Mutating a minibinder against a MerR-type helix-turn-helix protein

The surface this binder covers lies near the N-terminus of its target, an HTH merR-type domain-containing protein. It consists of an extended tail, a small hydrophobic patch and the exposed side of the following helix. The 89-residue minibinder lays a beta sheet across all three. Every structure and binding effect described here is computed, and none has been tested by experiment.

Target sequence: MSQNVPKKQACFPIRVVMEMTNLTARQIRYYEEQGLIKPKRNEGNQRMFSLEDVERFHLIRSYIEKGVNIAGIKAILATSESEETKRD

Starting binder: MKLILKKLEIRENKKDLVYVLILEDSKGNKYNLYVLVNKIEKRYRAFFMDKNGDVEKWSIKKKEVMKIIKRADGMTEKELEEYLDSIAQ

A model of the two together, with the target as the first chain:
Amino acid sequence: MSQNVPKKQACFPIRVVMEMTNLTARQIRYYEEQGLIKPKRNEGNQRMFSLEDVERFHLIRSYIEKGVNIAGIKAILATSESEETKRD
Amino acid sequence: MKLILKKLEIRENKKDLVYVLILEDSKGNKYNLYVLVNKIEKRYRAFFMDKNGDVEKWSIKKKEVMKIIKRADGMTEKELEEYLDSIAQ
């Protein structure tokens, strides 16, 4: 059944995400380690990312290029989530 | 063993359009085929993830995008990979 799928549903393995974001596997793992991204794991213990995660990677990359440190990026991402979704 | 298309998901943002085909064999092993359309660079790629999570990539032509989606259902794993190899850049 094809139709619009929620942005939060995890479906992209790391190699597809690398192509979508132009990030290396090392960069993606680093951002996960820093708590900026929390991918899910499939039954084979492979990282699976959502479209929301991909959008988040684009934001992280843009802020890194501007010289924002990890703590600042976390704060920016947390503020954006509060304003957009309120809470859930 | 033939792969049966269980679900087709379409995901899109400003830069990318992705078709995600969730395929399954008769033993219940899952395989994913991603057909990525980069809307900015006009690049078209297919990624096939087997049951072990190993991913292979092909650069493909725009005209093949929908053909891949239509043909993946009912092929064996080997047939799909051979088809992708045959149409790859």

At the start, binder strand 1 follows the target's tail at Ser2 and Val5. Strands 2 to 5 cover the target's patch (Cys11, Phe12, Pro13) and helix (Arg15, Val16, Glu19, Met20), where binder Arg43, Arg45 and Lys57 form salt bridges with target Glu19. Mutations always refer to the binder, and each trial is built on, and compared with, the running best.

Trial 1 is V18Y+N32W. Val18, on strand 2, rests against target Phe12 and Met20, while Asn32, on strand 3, only grazes target Cys11. The variant scores below the starting design and has no reliable bound pose. Two large rings may crowd the interface, though neither can be blamed individually.

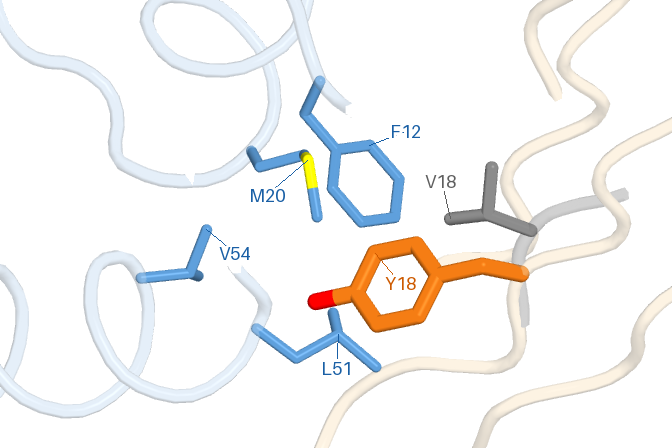
V18Y beside target Phe12 and Met20, with the old side chain gray, the new one orange and target residues blue. These views use one predicted model apiece and draw its polar contacts as dashes; a bond that most other predictions lack is treated as absent in the text.

Trial 2 tries D16I+Y34N. Asp16, on strand 2, touches target Met20. Tyr34, on strand 3, lies against target Cys11, Phe12, Pro13 and Val16 and hydrogen-bonds to the Cys11 backbone. Predicted affinity decreases sharply, and the binder cannot be placed with confidence. A small, polar asparagine probably cannot cover the patch as a ring does, although Ile16 may contribute.

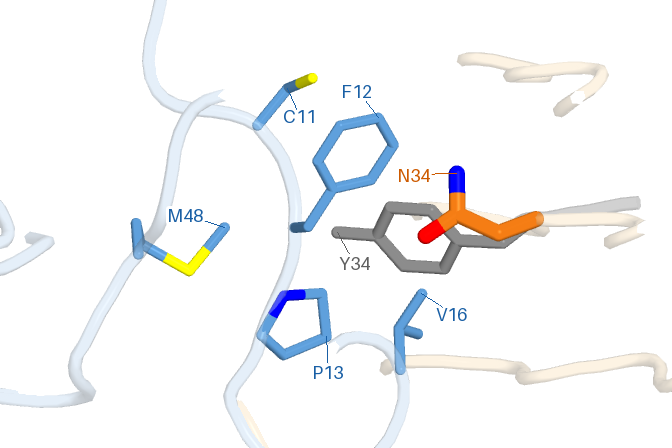
Y34N among target Cys11, Phe12, Pro13 and Val16.

Trial 3, I10M+Y34E, changes the same tyrosine along with Ile10, a strand 1 residue that brushes target Gln3 and Val5. The pair is computed to be strongly unfavorable, again without a dependable pose. A likely cost is putting a carboxylate, which prefers water, against a nonpolar surface.

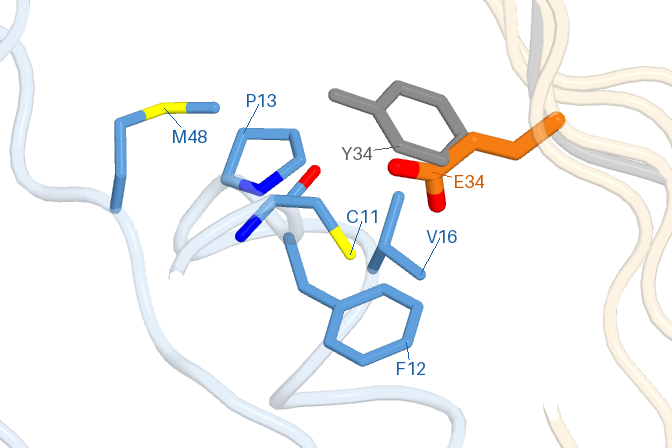
Y34E overlaid on the earlier pose, near target Cys11, Phe12, Pro13 and Val16.

Trial 4 is L36Y alone. Leu36, on strand 3, sits against target Glu19 and Met20. This mutation is predicted to improve binding greatly, and the variant becomes the running best. Tyr36 keeps both partners, and binder Arg43 gains a hydrogen bond to the target's Glu19 backbone. A broad ring with a polar tip plausibly suits this partly greasy, partly charged stretch of helix better than leucine does.

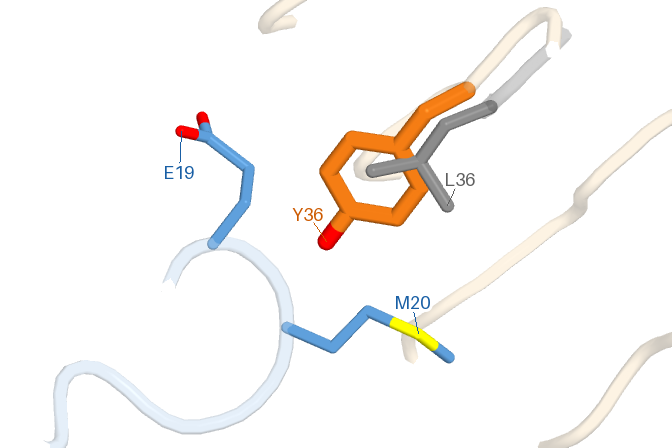
L36Y against target Glu19 and Met20.

Trial 5 combines E9R+K15R. Glu9, on strand 1, contacts target Val5, and loop residue Lys15 just reaches target Met20 and His58. The result scores far below the running best. The binder shifts: Arg9 merely skims target Gln9, Arg15 settles on target His58, and binder Arg11 loses its contacts with target Val5 and Gln9. The new contacts seem not to repay the looser hold on the tail.

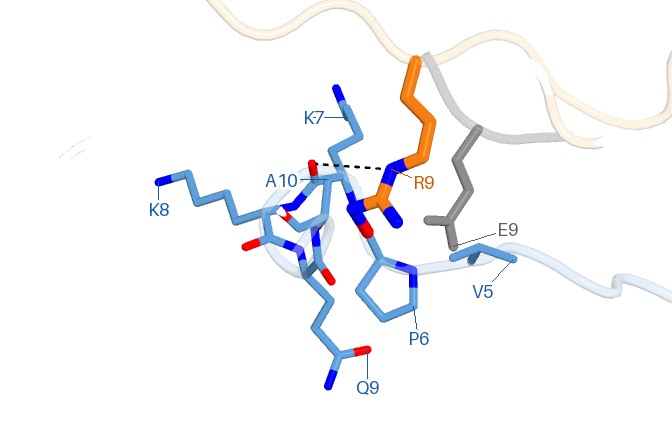
E9R alongside the target's tail from Val5 to Ala10.

Trial 6 is R11H+Y34W. Arg11, on strand 1, touches target Val5, Cys11 and Phe12 and hydrogen-bonds to the target's Gln9 backbone, while Tyr34 covers the hydrophobic patch. Predicted affinity increases, so both mutations carry forward. His11 keeps the packing without the hydrogen bond. Trp34 still bonds to the target's Cys11 backbone and covers Phe12, Pro13 and Val16, and binder Asn13 gains a hydrogen bond to target Glu55. Tryptophan, like tyrosine, combines a ring with a hydrogen-bond donor, which probably explains its fit, but the gain belongs to the pair.

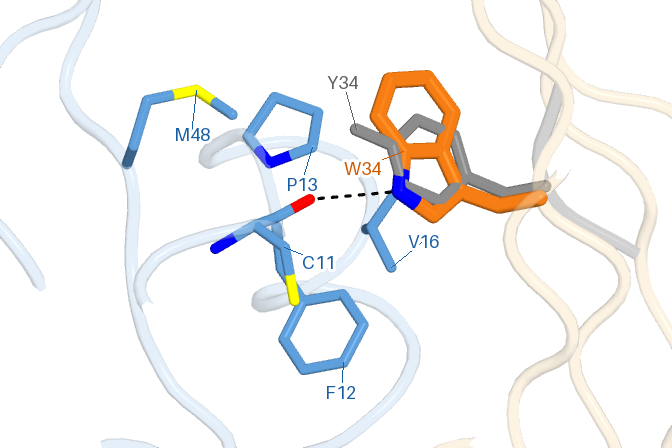
Y34W with target Cys11, Phe12, Pro13 and Val16.

Trial 7 makes I10H+D16Q. Ile10 now shares a backbone hydrogen bond with target Gln3, and Asp16 still touches target Met20. Together the mutations are predicted to impair binding severely. The pose moves, His10 has no stable partner, and Gln16 lies against target Leu51. Losing the backbone pairing with the tail may be what lets the sheet slide.

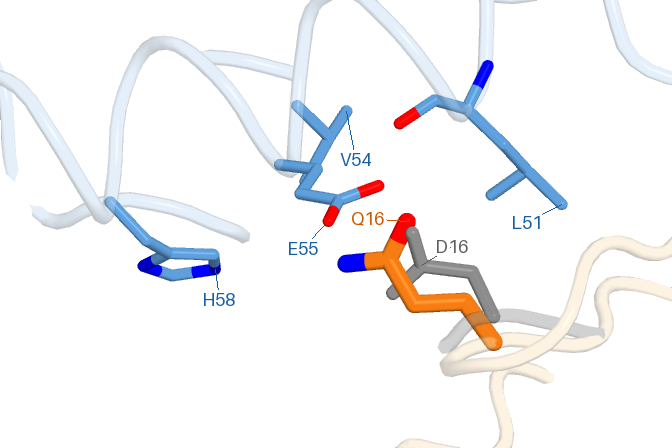
D16Q near target Leu51, Val54, Glu55 and His58, with the old binder overlaid on the new pose.

Trial 8, I10H+N13D, pairs that histidine with a mutation of Asn13, which sits on strand 1 against target Leu51 and Glu55 and hydrogen-bonds to the latter. It scores far below the running best, and no trustworthy pose emerges. Aspartate would replace a hydrogen-bond donor with a negative charge beside a glutamate, but His10, common to this trial and the previous one, is also suspect.

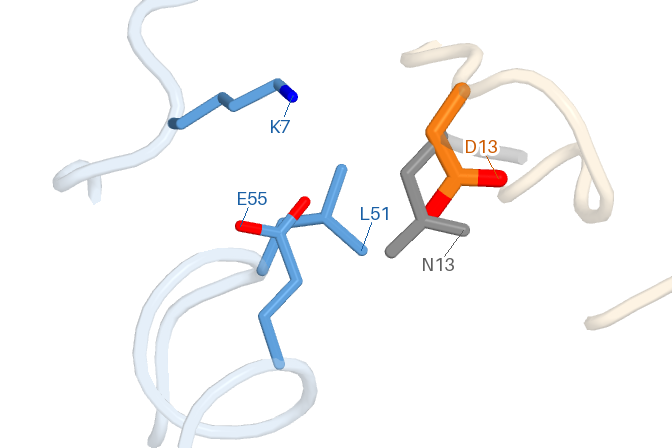
N13D overlaid on the earlier pose, near target Lys7, Leu51 and Glu55.

Trial 9 is M49E+K70S. Met49, on strand 4, leans on target Pro13, whereas Lys70, in the binder's first helix, has no lasting target contact. The combination is computed to be highly unfavorable. Neither new residue engages the target, and binder Gly53 loses a backbone hydrogen bond to target Gln46. Uncovering the nonpolar proline is the likelier cause, though an effect of Ser70 on the fold cannot be excluded.

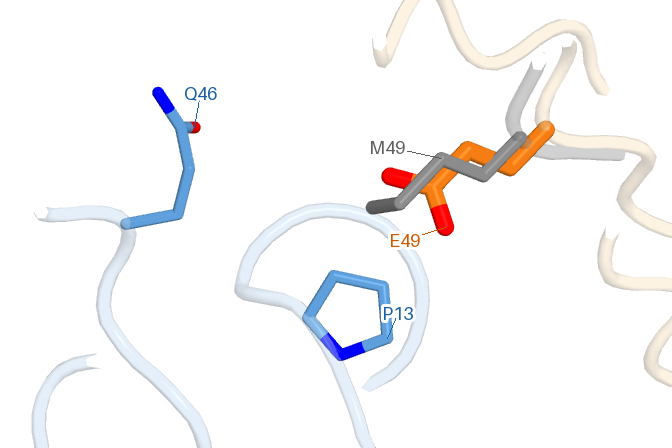
M49E with target Pro13 and Gln46.

Trial 10 tests D16Q+Y36L. Asp16 contacts target Met20, and Tyr36 covers target Glu19 and Met20. Predicted affinity decreases steeply. Gln16 keeps the Met20 contact and adds a hydrogen bond to its backbone, but Leu36 touches target Val16 and Glu19 and leaves Met20. Target Glu19 also loses its backbone bond from binder Arg43 and its salt bridge with binder Lys57. Given trial 4, removing the tyrosine is the probable cause.

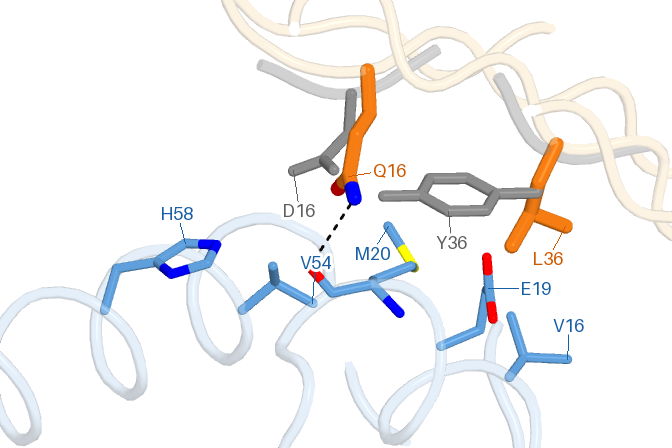
Y36L and D16Q around target Val16, Glu19 and Met20.

Trial 11, I10N+W34D, alters the residue paired with the target's Gln3 backbone and the ring over target Phe12, Pro13 and Val16. It is predicted to impair binding heavily, and the binder's placement becomes uncertain. As with asparagine and glutamate at position 34, a polar side chain probably leaves the patch uncovered, while the share of Asn10 is unknown.

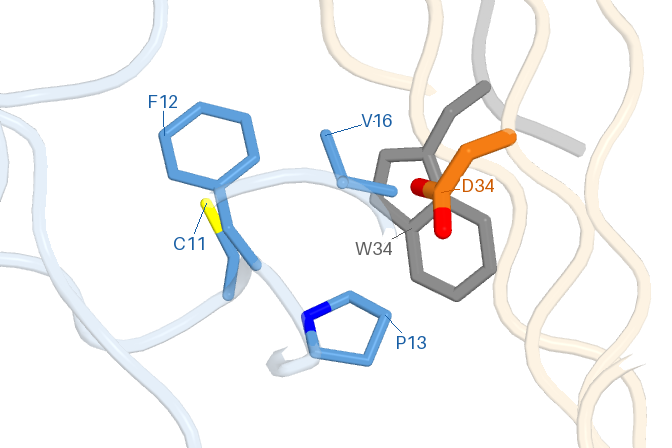
W34D overlaid on the earlier pose, among target Cys11, Phe12, Pro13 and Val16.

Trial 12 is E9W+D16Q. Glu9 touches target Val5 and hydrogen-bonds to target Gln9, and Asp16 lies on target Met20. This variant scores above the running best and replaces it. Trp9 spreads along target Gln3, Asn4, Val5, Pro6, Gln9 and Cys11, and Gln16 bonds to the target's Met20 backbone. Binder Ile10 adds a backbone hydrogen bond with target Val5, and binder Val20 meets target Phe12 as binder His11 leaves it. Closer pairing with the tail, the amide donor of Gln16 or the removal of two negative charges could each help.

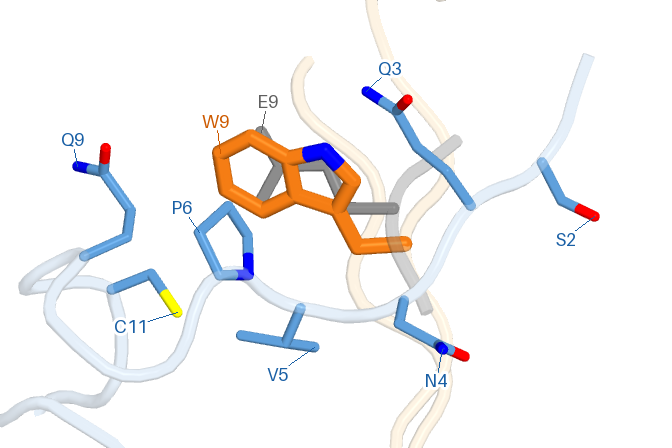
E9W along target Gln3, Asn4, Val5, Pro6, Gln9 and Cys11.

Trial 13 introduces L8F+M49F. Leu8, on strand 1, touches target Ser2 and pairs with the target's Gln3 backbone, and Met49 rests on target Pro13. The pair is computed to be very unfavorable, with no convincing pose. Both sites stay hydrophobic, so shape may be the issue, with a rigid ring fitting poorly in at least one.

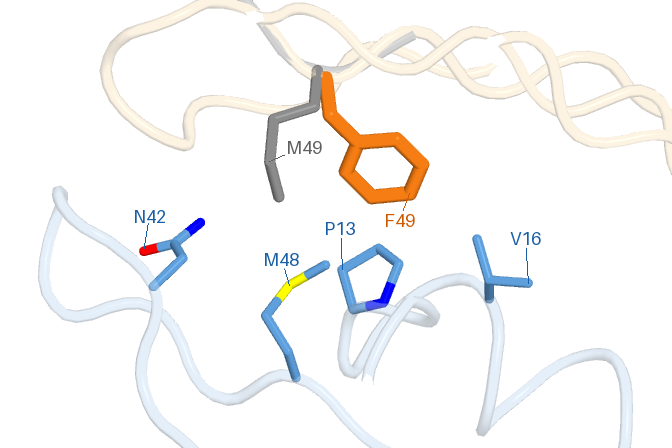
M49F overlaid on the earlier pose, near target Pro13, Val16, Asn42 and Met48.

Trial 14 is K30A, at a strand 3 position with no persistent target contact. Predicted affinity is essentially unchanged, and the running best stays. Ala30 makes no stable contact either, as expected for a site outside the interface.

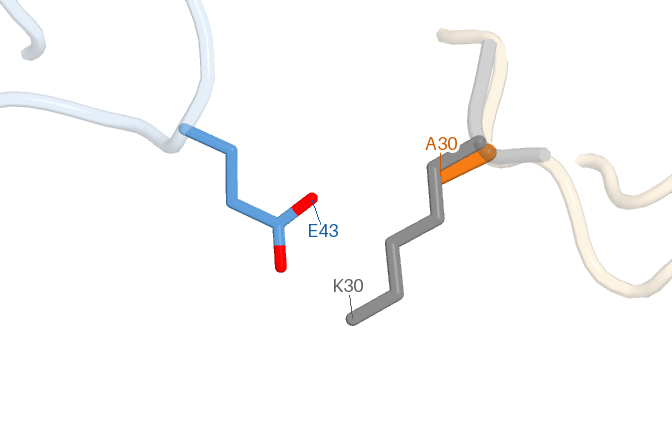
K30A with target Glu43.

Trial 15, W9Q, replaces the ring lying along the target's tail. It scores about level with the running best, which keeps Trp9. The new glutamine touches target Val5 and hydrogen-bonds to target Gln9, much as glutamate did. The ring's broad contact therefore seems dispensable, and the gain in trial 12 may owe more to Gln16 or to losing the charge of Glu9.

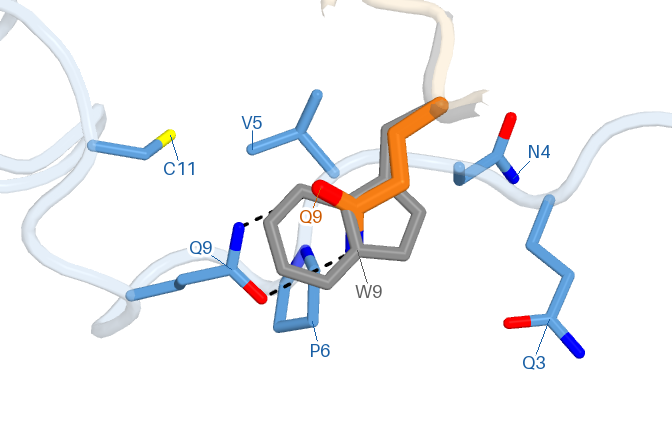
W9Q beside target Gln3, Val5, Pro6 and Gln9.

Trial 16 makes N52S in a binder loop, where Asn52 lightly brushes target Gln46. The mutation is computed to be roughly neutral and is not kept. Ser52 makes the same marginal contact, so either small polar residue appears to serve.

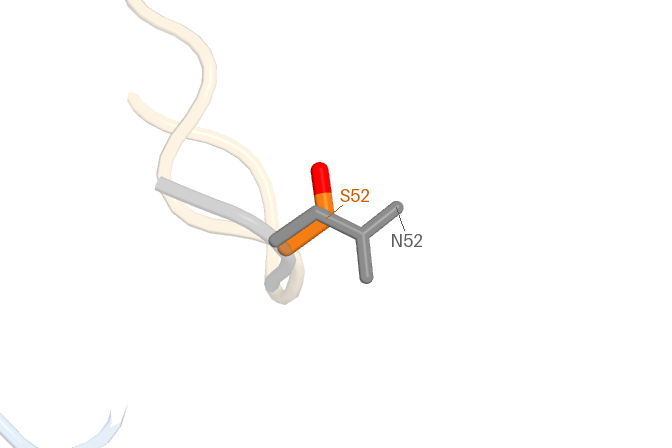
N52S, with no target residue near enough to draw.

Trial 17 is H11M. At this stage His11 contacts target Val5 and Leu51. Predicted affinity hardly moves, and the histidine stays. Met11 retains only the Leu51 contact, suggesting that the imidazole ring itself is not essential.

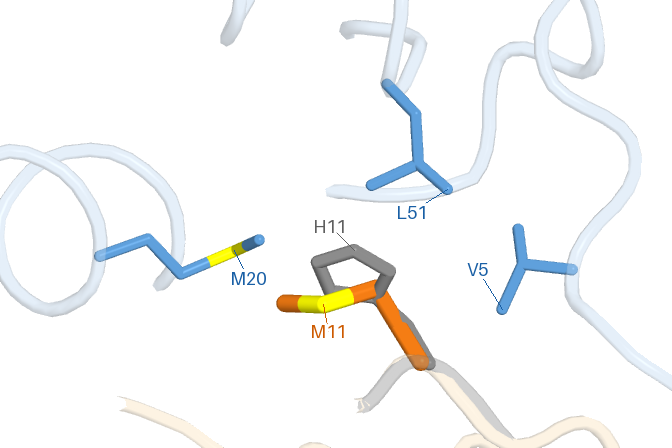
H11M with target Val5, Met20 and Leu51.

Trial 18, W9Q+W34K, replaces both the tryptophan on the target's tail and the one on its hydrophobic patch. It scores far below the running best and yields no reliable pose. Because W9Q alone is about neutral, the loss points to W34K. Lysine can donate hydrogen bonds, but its flexible, charged chain is presumably no substitute for a flat aromatic face.

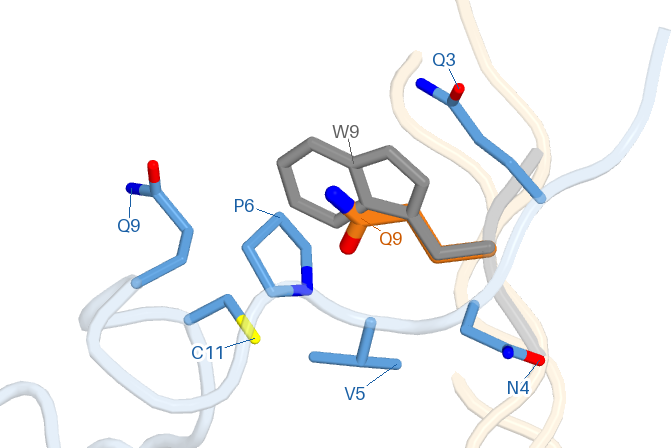
W9Q overlaid on the earlier pose, beside target Gln3, Val5, Pro6 and Gln9.

The best design overall comes from trial 12. It carries E9W+R11H+D16Q+Y34W+L36Y, scores far above the start and has a confidently modeled interface.

Final binder: MKLILKKLWIHENKKQLVYVLILEDSKGNKYNLWVYVNKIEKRYRAFFMDKNGDVEKWSIKKKEVMKIIKRADGMTEKELEEYLDSIAQ

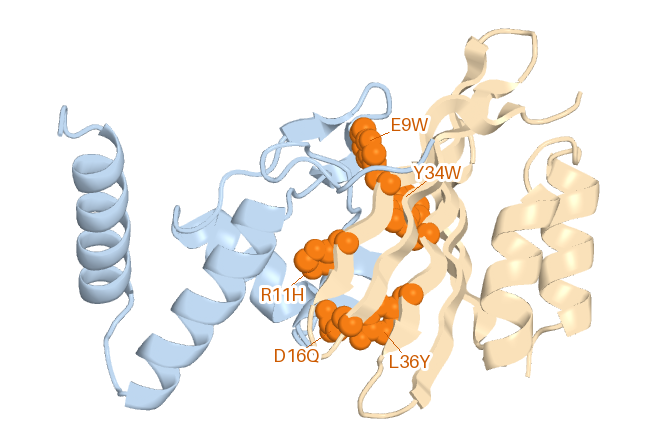
The whole final complex, with the target pale blue, the binder pale orange and side chains that differ from the start as orange spheres.

For this target, the predictions favor a sheet with two aromatic residues on strand 3. Binder position 34 wants tryptophan or tyrosine, covering target Phe12, Pro13 and Val16 while bonding to the Cys11 backbone. Position 36 prefers tyrosine to leucine over target Glu19 and Met20, the only gain isolated to a single mutation. Around them, the favored design pairs the backbones of binder Leu8 and Ile10 with the target's tail, places binder Val18, Val20 and Met49 on target Met20, Phe12 and Pro13 respectively, and bonds binder Gln16 to the target's Met20 backbone. Binder Arg43 and Arg45 meet the charge of target Glu19, and binder Phe47 and Val55 lie against the helix, though no trial varies those four. Binder position 9 accepts tryptophan or glutamine, position 11 histidine or methionine, and positions 30 and 52 tolerate the small residues tried.

The predictions argue most clearly against small polar or charged residues at binder position 34. With less certainty, since these mutations come in pairs, they also disfavor replacing Ile10 or Met49, large rings at 8, 18 or 32, arginines at 9 and 15, and an acid at 13 facing target Glu55.